User: The target is a thioesterase from Methanocorpusculaceae.

Target sequence: MQLKTVIRVDWDDLDAYGHVNNLIILRYVQTSRIHLCEEVGLMKGSTRPAHAPILAATSCRYCKPLYYPGTVTVDSVVTEVKNTSFLISHSIYDSDANLIATAEDVLVYFDYESECKTPIPDDLRERLLRFCSTETK

Starting minibinder: DRFERAVAQQAIRALAKQLGFSESDFEPNATLTPLGDDRYELRAYARGRDIVVRFEVIRTPNGGFDLWIEEVRMVFNPR

A model of the two together, with the target as the first chain:
């Protein structure tokens, strides 16, 4: 299944000239990334995490302008779960369902104690696979 | 030259705001490469990340300019 995150465009998202700077999309992508990590149990409010995702790479391509007022919907899917990493694809839509941007993330499962990437445990792998676009439950 | 410095500074300011960084997190060696047609590529480094941004500079009615971001790529690459 895919994760859907709905975000309101804030007045504070406008630049000093009253325009919506499309770099704001990076924050919407980050919100969805965190949301997915929370849903699979990777994100905690601890100040001393033993394991956490590292954003190894992200890219975002912008298709159409975003206008105020409105909402943004970020649809996110896990596209692959590797041994120590997983990939997320995001599609970003305005309130009229126009595709305004796409993004791709590479996240690495990281052990901060040993300071290295580590294999994704089977239970976490199962939770991540729930968000794969090709997987039906 | 002076225009390009202003463009690079505005791009870095916008990135810092959206990433939750301080502008001082960016190393001073950022480069701006013209791509033609008022398009540019910024290469920067901040908080362990190589950052590449491609964008167009659009003149605004108030005599300033704005940036239309075409693509952003960030790679974690601690030094």
């Amino acid at each position: 299944m895919q994760l859907k995150t709905v975000i309101r465009v804030d007045w504070d998202d406008l630049d000093a000239y009253g325009h919506v700077n499309n770099l704001i999309i990076l924050r919407y992508v980050q919100t969805s990334r965190i949301h997915l990590c929370e849903e699979v149990g990777l994100m905690k409010g601890s100040t001393r995490p033993a394991h956490a995702p590292i954003l190894a790479a992200t890219s975002c391509r912008y298709c159409k302008p975003l206008y105020y007022p409105g909402t943004v919907t970020v649809d996110s899917v896990v596209t692959e779960v590797k041994n120590t990493s997983f990939l997320i694809s995001h599609s970003i839509y305005d309130s009229d369902a126009n595709l305004i941007a796409t993004a791709e993330d590479v996240l690495v499962y990281f052990d901060y104690e040993s300071e290295c990437k580590t294999p994704i445990p089977d239970d976490l792998r199962e939770r991540l696979l729930r968000f794969c676009s090709t997987e039906t439950k | 030259d002076r225009f390009e410095r202003a463009v690079a500074q505005q791009a870095i300011r916008a990135l810092a705001k959206q990433l939750g960084f301080s502008e001082s997190d960016f190393e001073p060696n950022a480069t701006l490469t013209p791509l033609g047609d008022d398009r540019y590529e910024l290469r920067a480094y901040a908080r362990g990340r190589d950052i590449v941004v491609r964008f167009e500079v659009i003149r605004t009615p108030n005599g300033g300019f704005d940036l239309w971001i075409e693509e952003v790529r960030m790679v974690f690459n601690p030094r």

Expert: Every structure and outcome here comes from computational prediction, not from an assay.

User: As a first step, do the binder mutations K17->R and D66->M give the target a stronger partner?

Expert: No, a roughly equivalent one is predicted, so the starting design is the current lead. On binder strand 4, D66 sits near the like-charged target D15, whereas M66 rests against target Y17. In helix 1, K17 has no steady contact and R17 only grazes target D12 and R27. Removing the repulsion brings the pair no evident benefit.

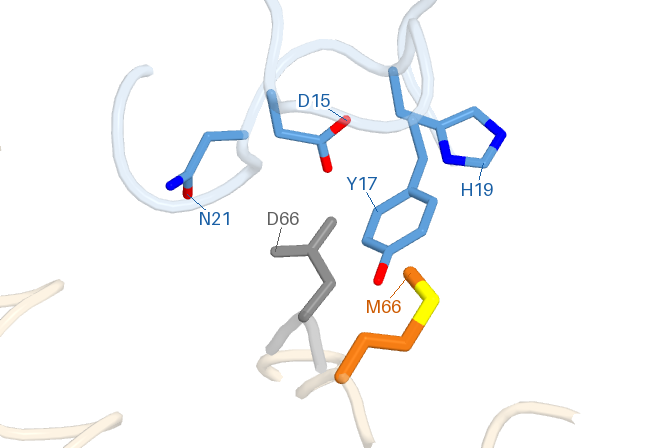
D66->M, with the old side chain gray, the new one orange, and target D15, Y17, H19 and N21 blue. Here and below, any dashes link polar atoms that lie close in one sampled model; the discussion ignores those that don't recur across predictions.

User: How do Q18->R and F76->N alter the way the binder recognises the target?

Expert: Predicted recognition is essentially unchanged, and neither is kept. In helix 1, Q18 lies against target L23 and I24 and hydrogen-bonds to R27; R18 instead meets target N21 and L23. On strand 4, N76 retains the packing and backbone hydrogen bond that F76 makes with target A56.

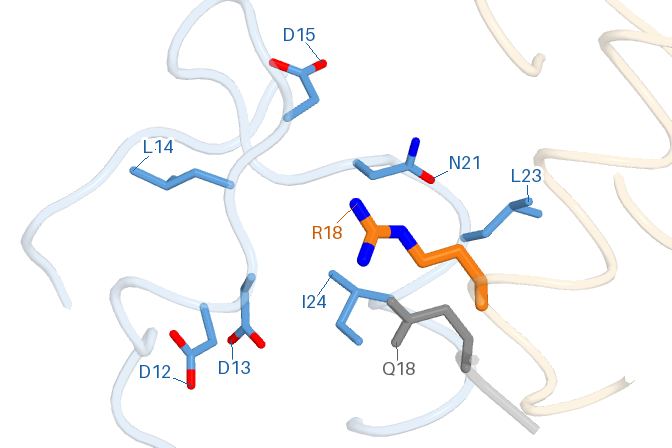
Q18->R beside target D12 to D15, N21, L23 and I24.

User: Does L15->P make this a weaker binder?

Expert: Not weaker, just about equivalent in the prediction, so the current lead stands. Proline gives up this helix 1 leucine's contact with target L23. Binder Q18 shifts from target L23 and I24 to L26, and binder I69 also leaves target L23. The contacts don't explain why these losses are tolerated.

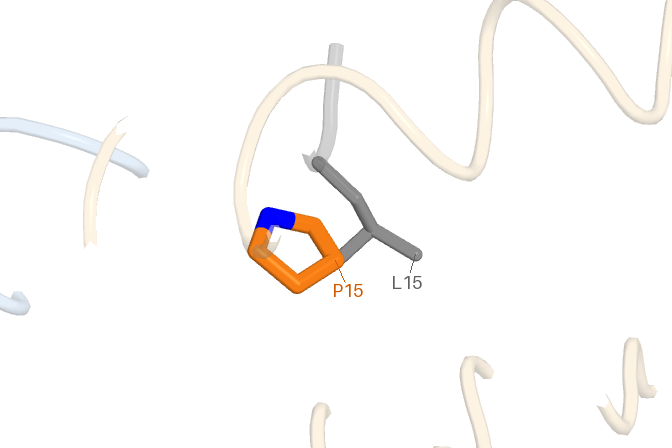
L15->P, with the old binder laid onto the new pose and no target residue close enough to draw.

User: Describe the change in predicted affinity from D66->Q with F76->I.

Expert: Predicted affinity holds steady, and both are set aside. Q66 removes the charge near target D15 but only brushes Y17. I76 holds target A56 as phenylalanine does, and binder W68 gains a contact with target Y62.

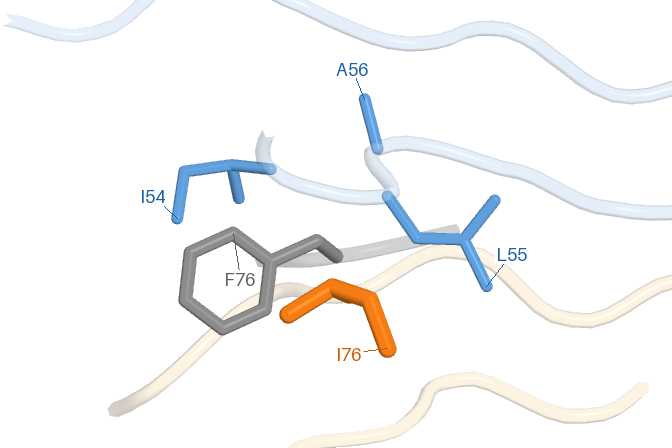
F76->I beside target I54, L55 and A56.

User: What would you anticipate for binding with A14->D and D66->W?

Expert: A predicted improvement, and both enter the current lead. W66 replaces the acid near target D15 with a broad ring lying against target Y17 and H19, plausibly a better match for those aromatic side chains. Position 14, in helix 1, skims target N21 and L23 before and after, and binder V72 gains contact with target Y62. Since the mutations arrive together, neither can take the credit alone.

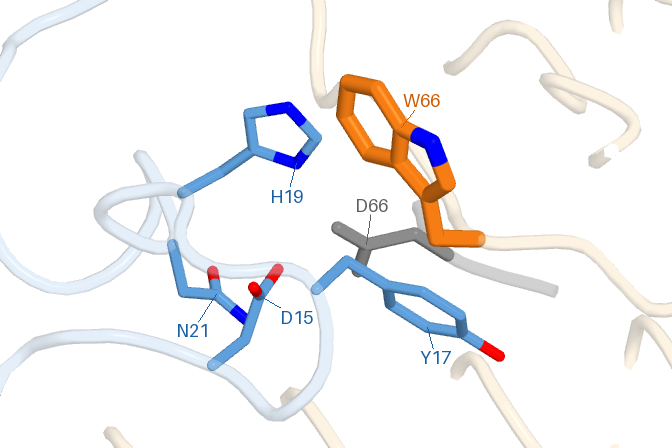
D66->W beside target D15, Y17, H19 and N21.

User: Which direction does binding move with K17->Q?

Expert: Nowhere; modelled binding stays flat, and lysine remains. In the current lead, K17 has a hydrogen bond to target R27 involving the backbone, while Q17 has no lasting contact. That bond seems to matter little.

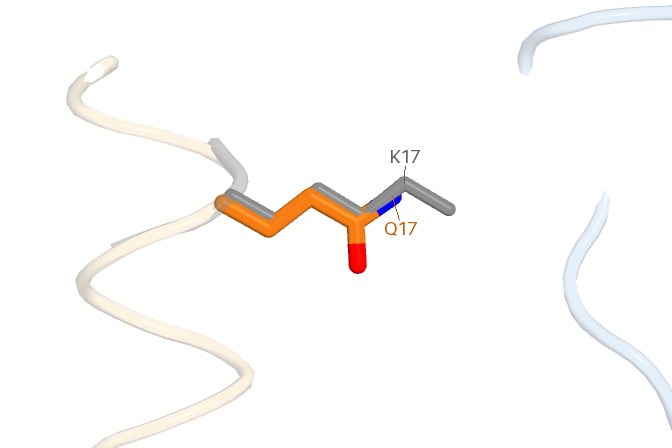
K17->Q, with no target residue near enough to draw.

User: Do L19->F and F76->P give the target a stronger partner than the current lead?

Expert: No, a far weaker one is predicted, and the pair is dropped. In helix 1, F19 settles against target L26, which L19 hardly reaches. P76 still touches target A56 but loses the backbone hydrogen bond. Proline has no amide hydrogen to donate, so broken strand pairing is a likely cause, though this step cannot exclude harm from the bulkier F19.

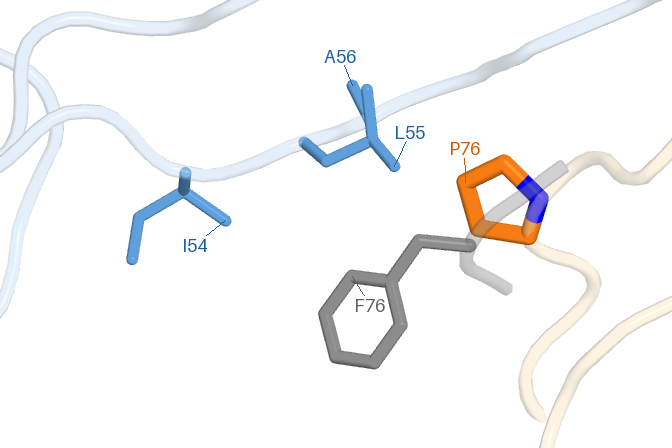
F76->P beside target I54, L55 and A56.

User: How does R49->W alter recognition of the target?

Expert: Predicted recognition improves, and W49 joins the current lead. On binder strand 3, arginine has no stable target contact, whereas tryptophan leans on target L55. Covering that nonpolar strand residue with a large ring probably accounts for the gain, which comes even though binder V72 loses contact with target L26.

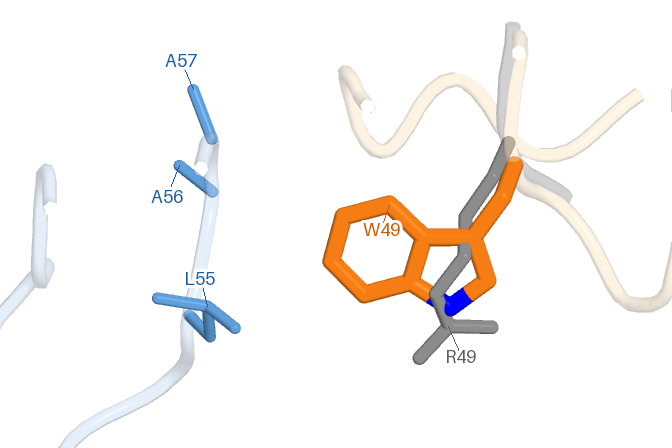
R49->W beside target L55, A56 and A57.

User: Do W66->S and F76->V weaken the binder?

Expert: No, it is predicted to be about equivalent, and the current lead is retained. Serine loses the tryptophan's contacts with target Y17 and H19, while V76 preserves both packing and backbone bonding with target A56. This suggests the ring at 66 is dispensable here, and cautions against crediting its packing for the earlier gain.

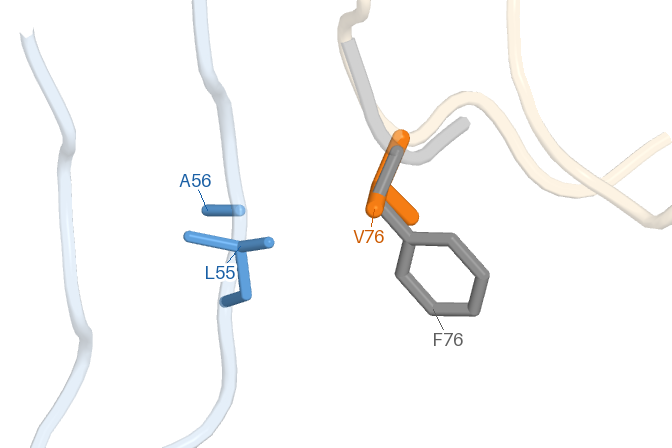
F76->V beside target L55 and A56.

User: Describe what R73->H does to predicted affinity.

Expert: Predicted affinity holds steady, so R73 stays. Either side chain at this strand 4 position rests on target S59, a contact that apparently doesn't need arginine's length or charge.

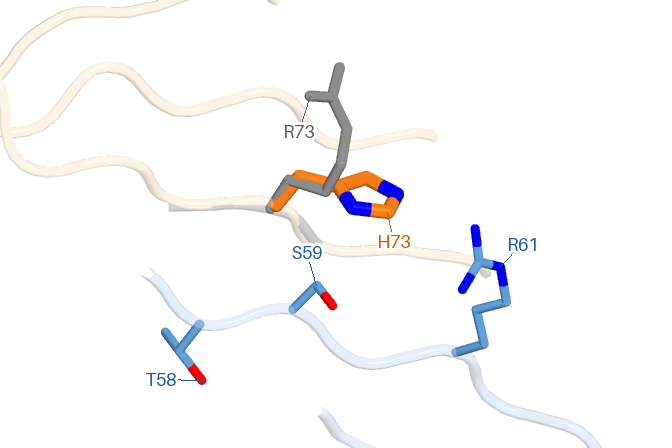
R73->H beside target T58, S59 and R61.

User: What outcome would you expect from I69->A?

Expert: An improvement in computed binding, so A69 is carried forward. On strand 4, I69 fits against target N22, L23 and Y62, with a backbone hydrogen bond to N22. Alanine keeps all of this except the packing against N22. A smaller side chain may let the strand seat more comfortably, but the contacts alone don't explain the gain.

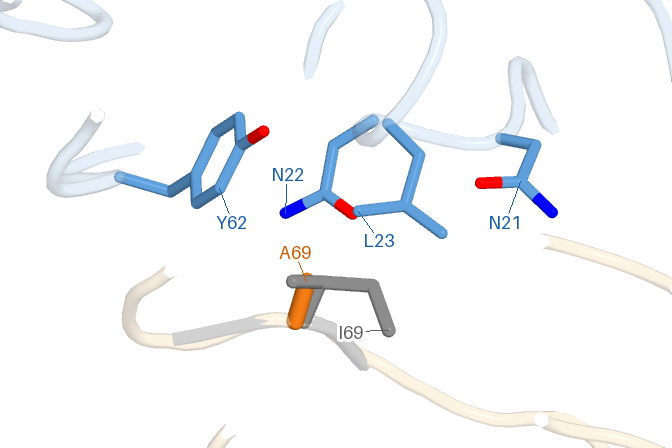
I69->A beside target N21, N22, L23 and Y62.

User: Which way does binding move with D1->S?

Expert: It stays flat in the prediction, and the mutation is left out. This loop position at the binder's N-terminus makes no consistent target contact with either residue.

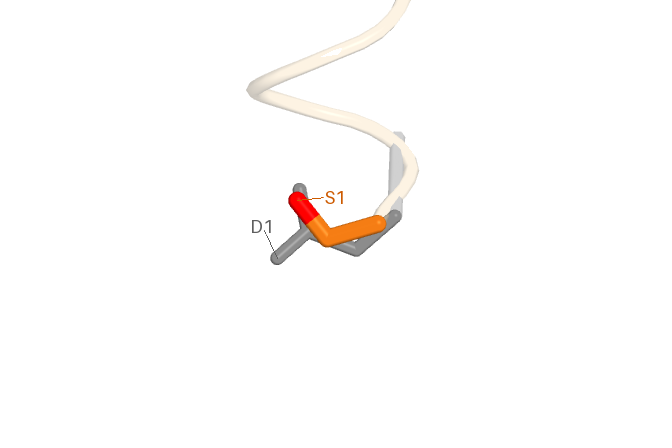
D1->S, with no target residue within drawing range.

User: Does V72->I give the target a stronger partner?

Expert: No, an equivalent one by prediction, so valine stays. Both pair the strand 4 backbone with target C60 and touch Y62. Isoleucine's extra carbon adds packing against target L26 and C60, with no clear return.

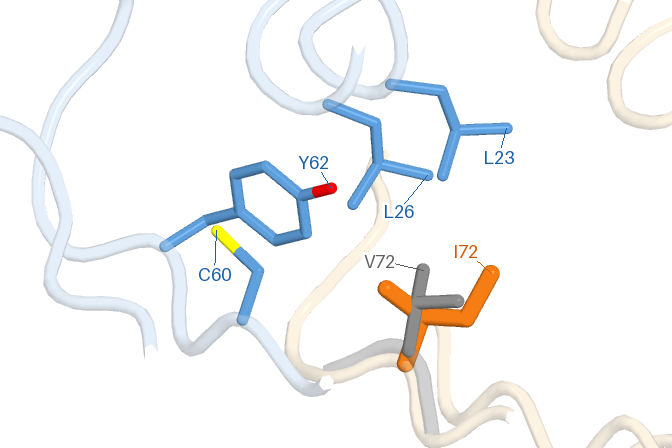
V72->I beside target L23, L26, C60 and Y62.

User: How does E70->N affect recognition?

Expert: Modelled recognition is unchanged, as is the current lead. Both residues join strand 4 to target Y62 through a hydrogen bond between backbones, which presumably makes the side chain secondary.

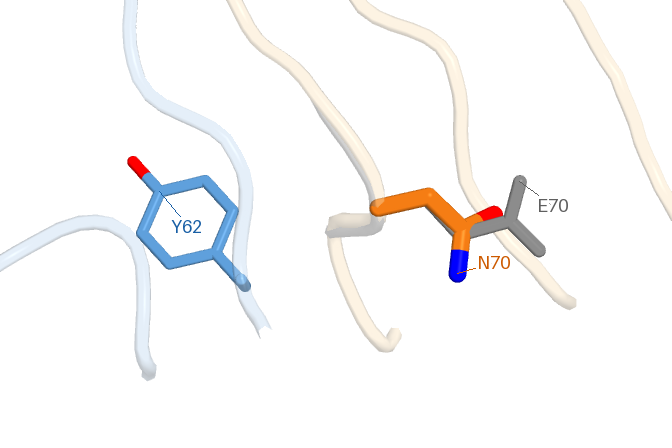
E70->N beside target Y62.

User: Is the binder weaker with M74->L?

Expert: Not weaker, just equivalent as predicted, and M74 remains. Leucine, similarly nonpolar, reproduces methionine's packing and backbone bond between strand 4 and target T58. Binder V72 also picks up a contact with target L23.

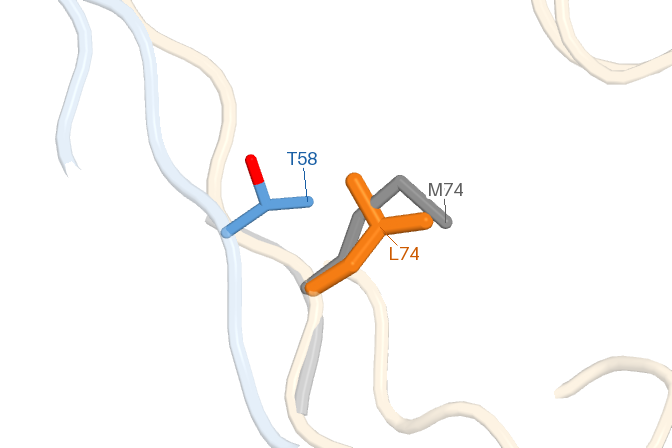
M74->L beside target T58.

User: Describe the change in predicted affinity from Q18->R on its own.

Expert: Predicted affinity holds steady, so Q18 is retained. Arginine keeps glutamine's contacts with target L23, I24 and R27, adds packing against D13 and N21, and hydrogen-bonds to the target backbone at D12 and D13. The cost of ordering a long, charged side chain may offset those additions.

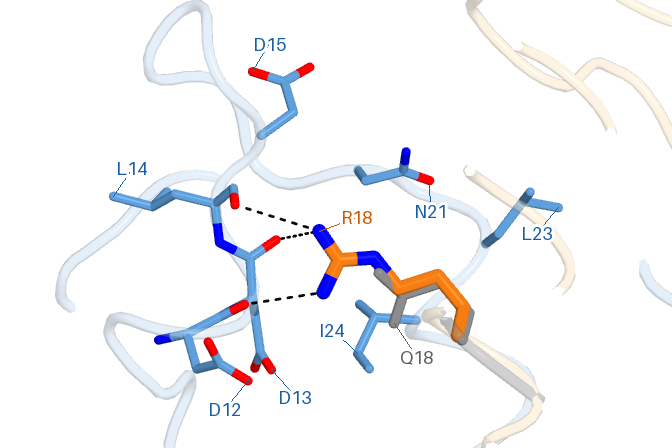
Q18->R beside target D12 to D15, N21, L23 and I24.

User: What would you anticipate from E71->S?

Expert: Essentially no change in predicted binding, and it is not adopted. E71, on strand 4, forms a salt bridge with target R61 in the starting design, but in the current lead it only grazes target C60, R61 and Y62. Serine does the same, so there seems little to lose.

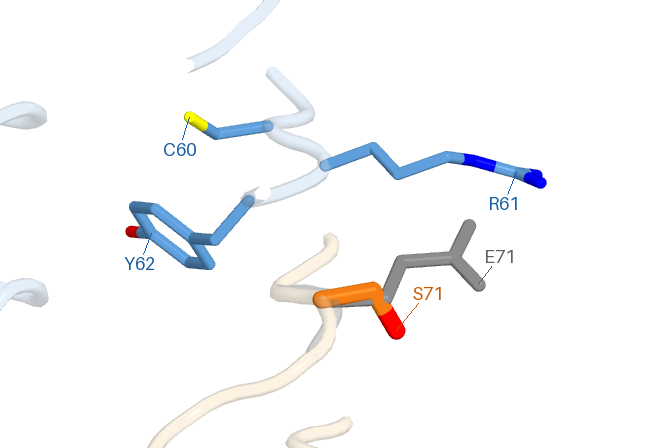
E71->S beside target C60, R61 and Y62.

User: Which design is best overall, and what does this target want from a binder?

Expert: The best carries A14->D, R49->W, D66->W and I69->A. It is predicted to bind far better than the start, with a confidently modelled interface.

Final sequence: DRFERAVAQQAIRDLAKQLGFSESDFEPNATLTPLGDDRYELRAYARGWDIVVRFEVIRTPNGGFWLWAEEVRMVFNPR

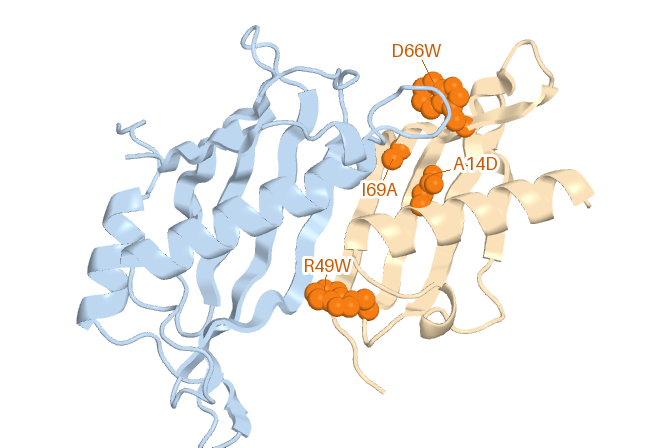
The whole final complex, with the target pale blue, the binder pale orange, and side chains that differ from the start as orange spheres.

The predictions favor a binder strand paired along the target's strand, with backbone hydrogen bonds from binder positions 70, 72, 74 and 76 to target Y62, C60, T58 and A56, respectively. Side chains there have some latitude: asparagine serves at 70, similar nonpolar residues at 72 and 74, and asparagine, isoleucine or valine at 76.

Around that strand, they favor a large aromatic at binder 49, over target L55 and A56, and a small residue at binder 69, against target L23 and Y62. Each is supported by a single mutation. Binder D14 and W66 are favored as a pair: in the final model D14 hydrogen-bonds to target N21 and W66 covers target Y17 and H19, though that ring appears replaceable.

Binder W68 lies against target N22, K64 and P65, and binder T60 against target Y17, but neither is varied. Helix 1 meets target L23, I24 and R27 through binder L15, K17 and Q18, all tolerant of the substitutions tried.

The predictions argue against P76 combined with F19, most likely because proline interrupts the strand pairing. They also give no reason to enlarge binder residues 18 or 72 merely to add contacts.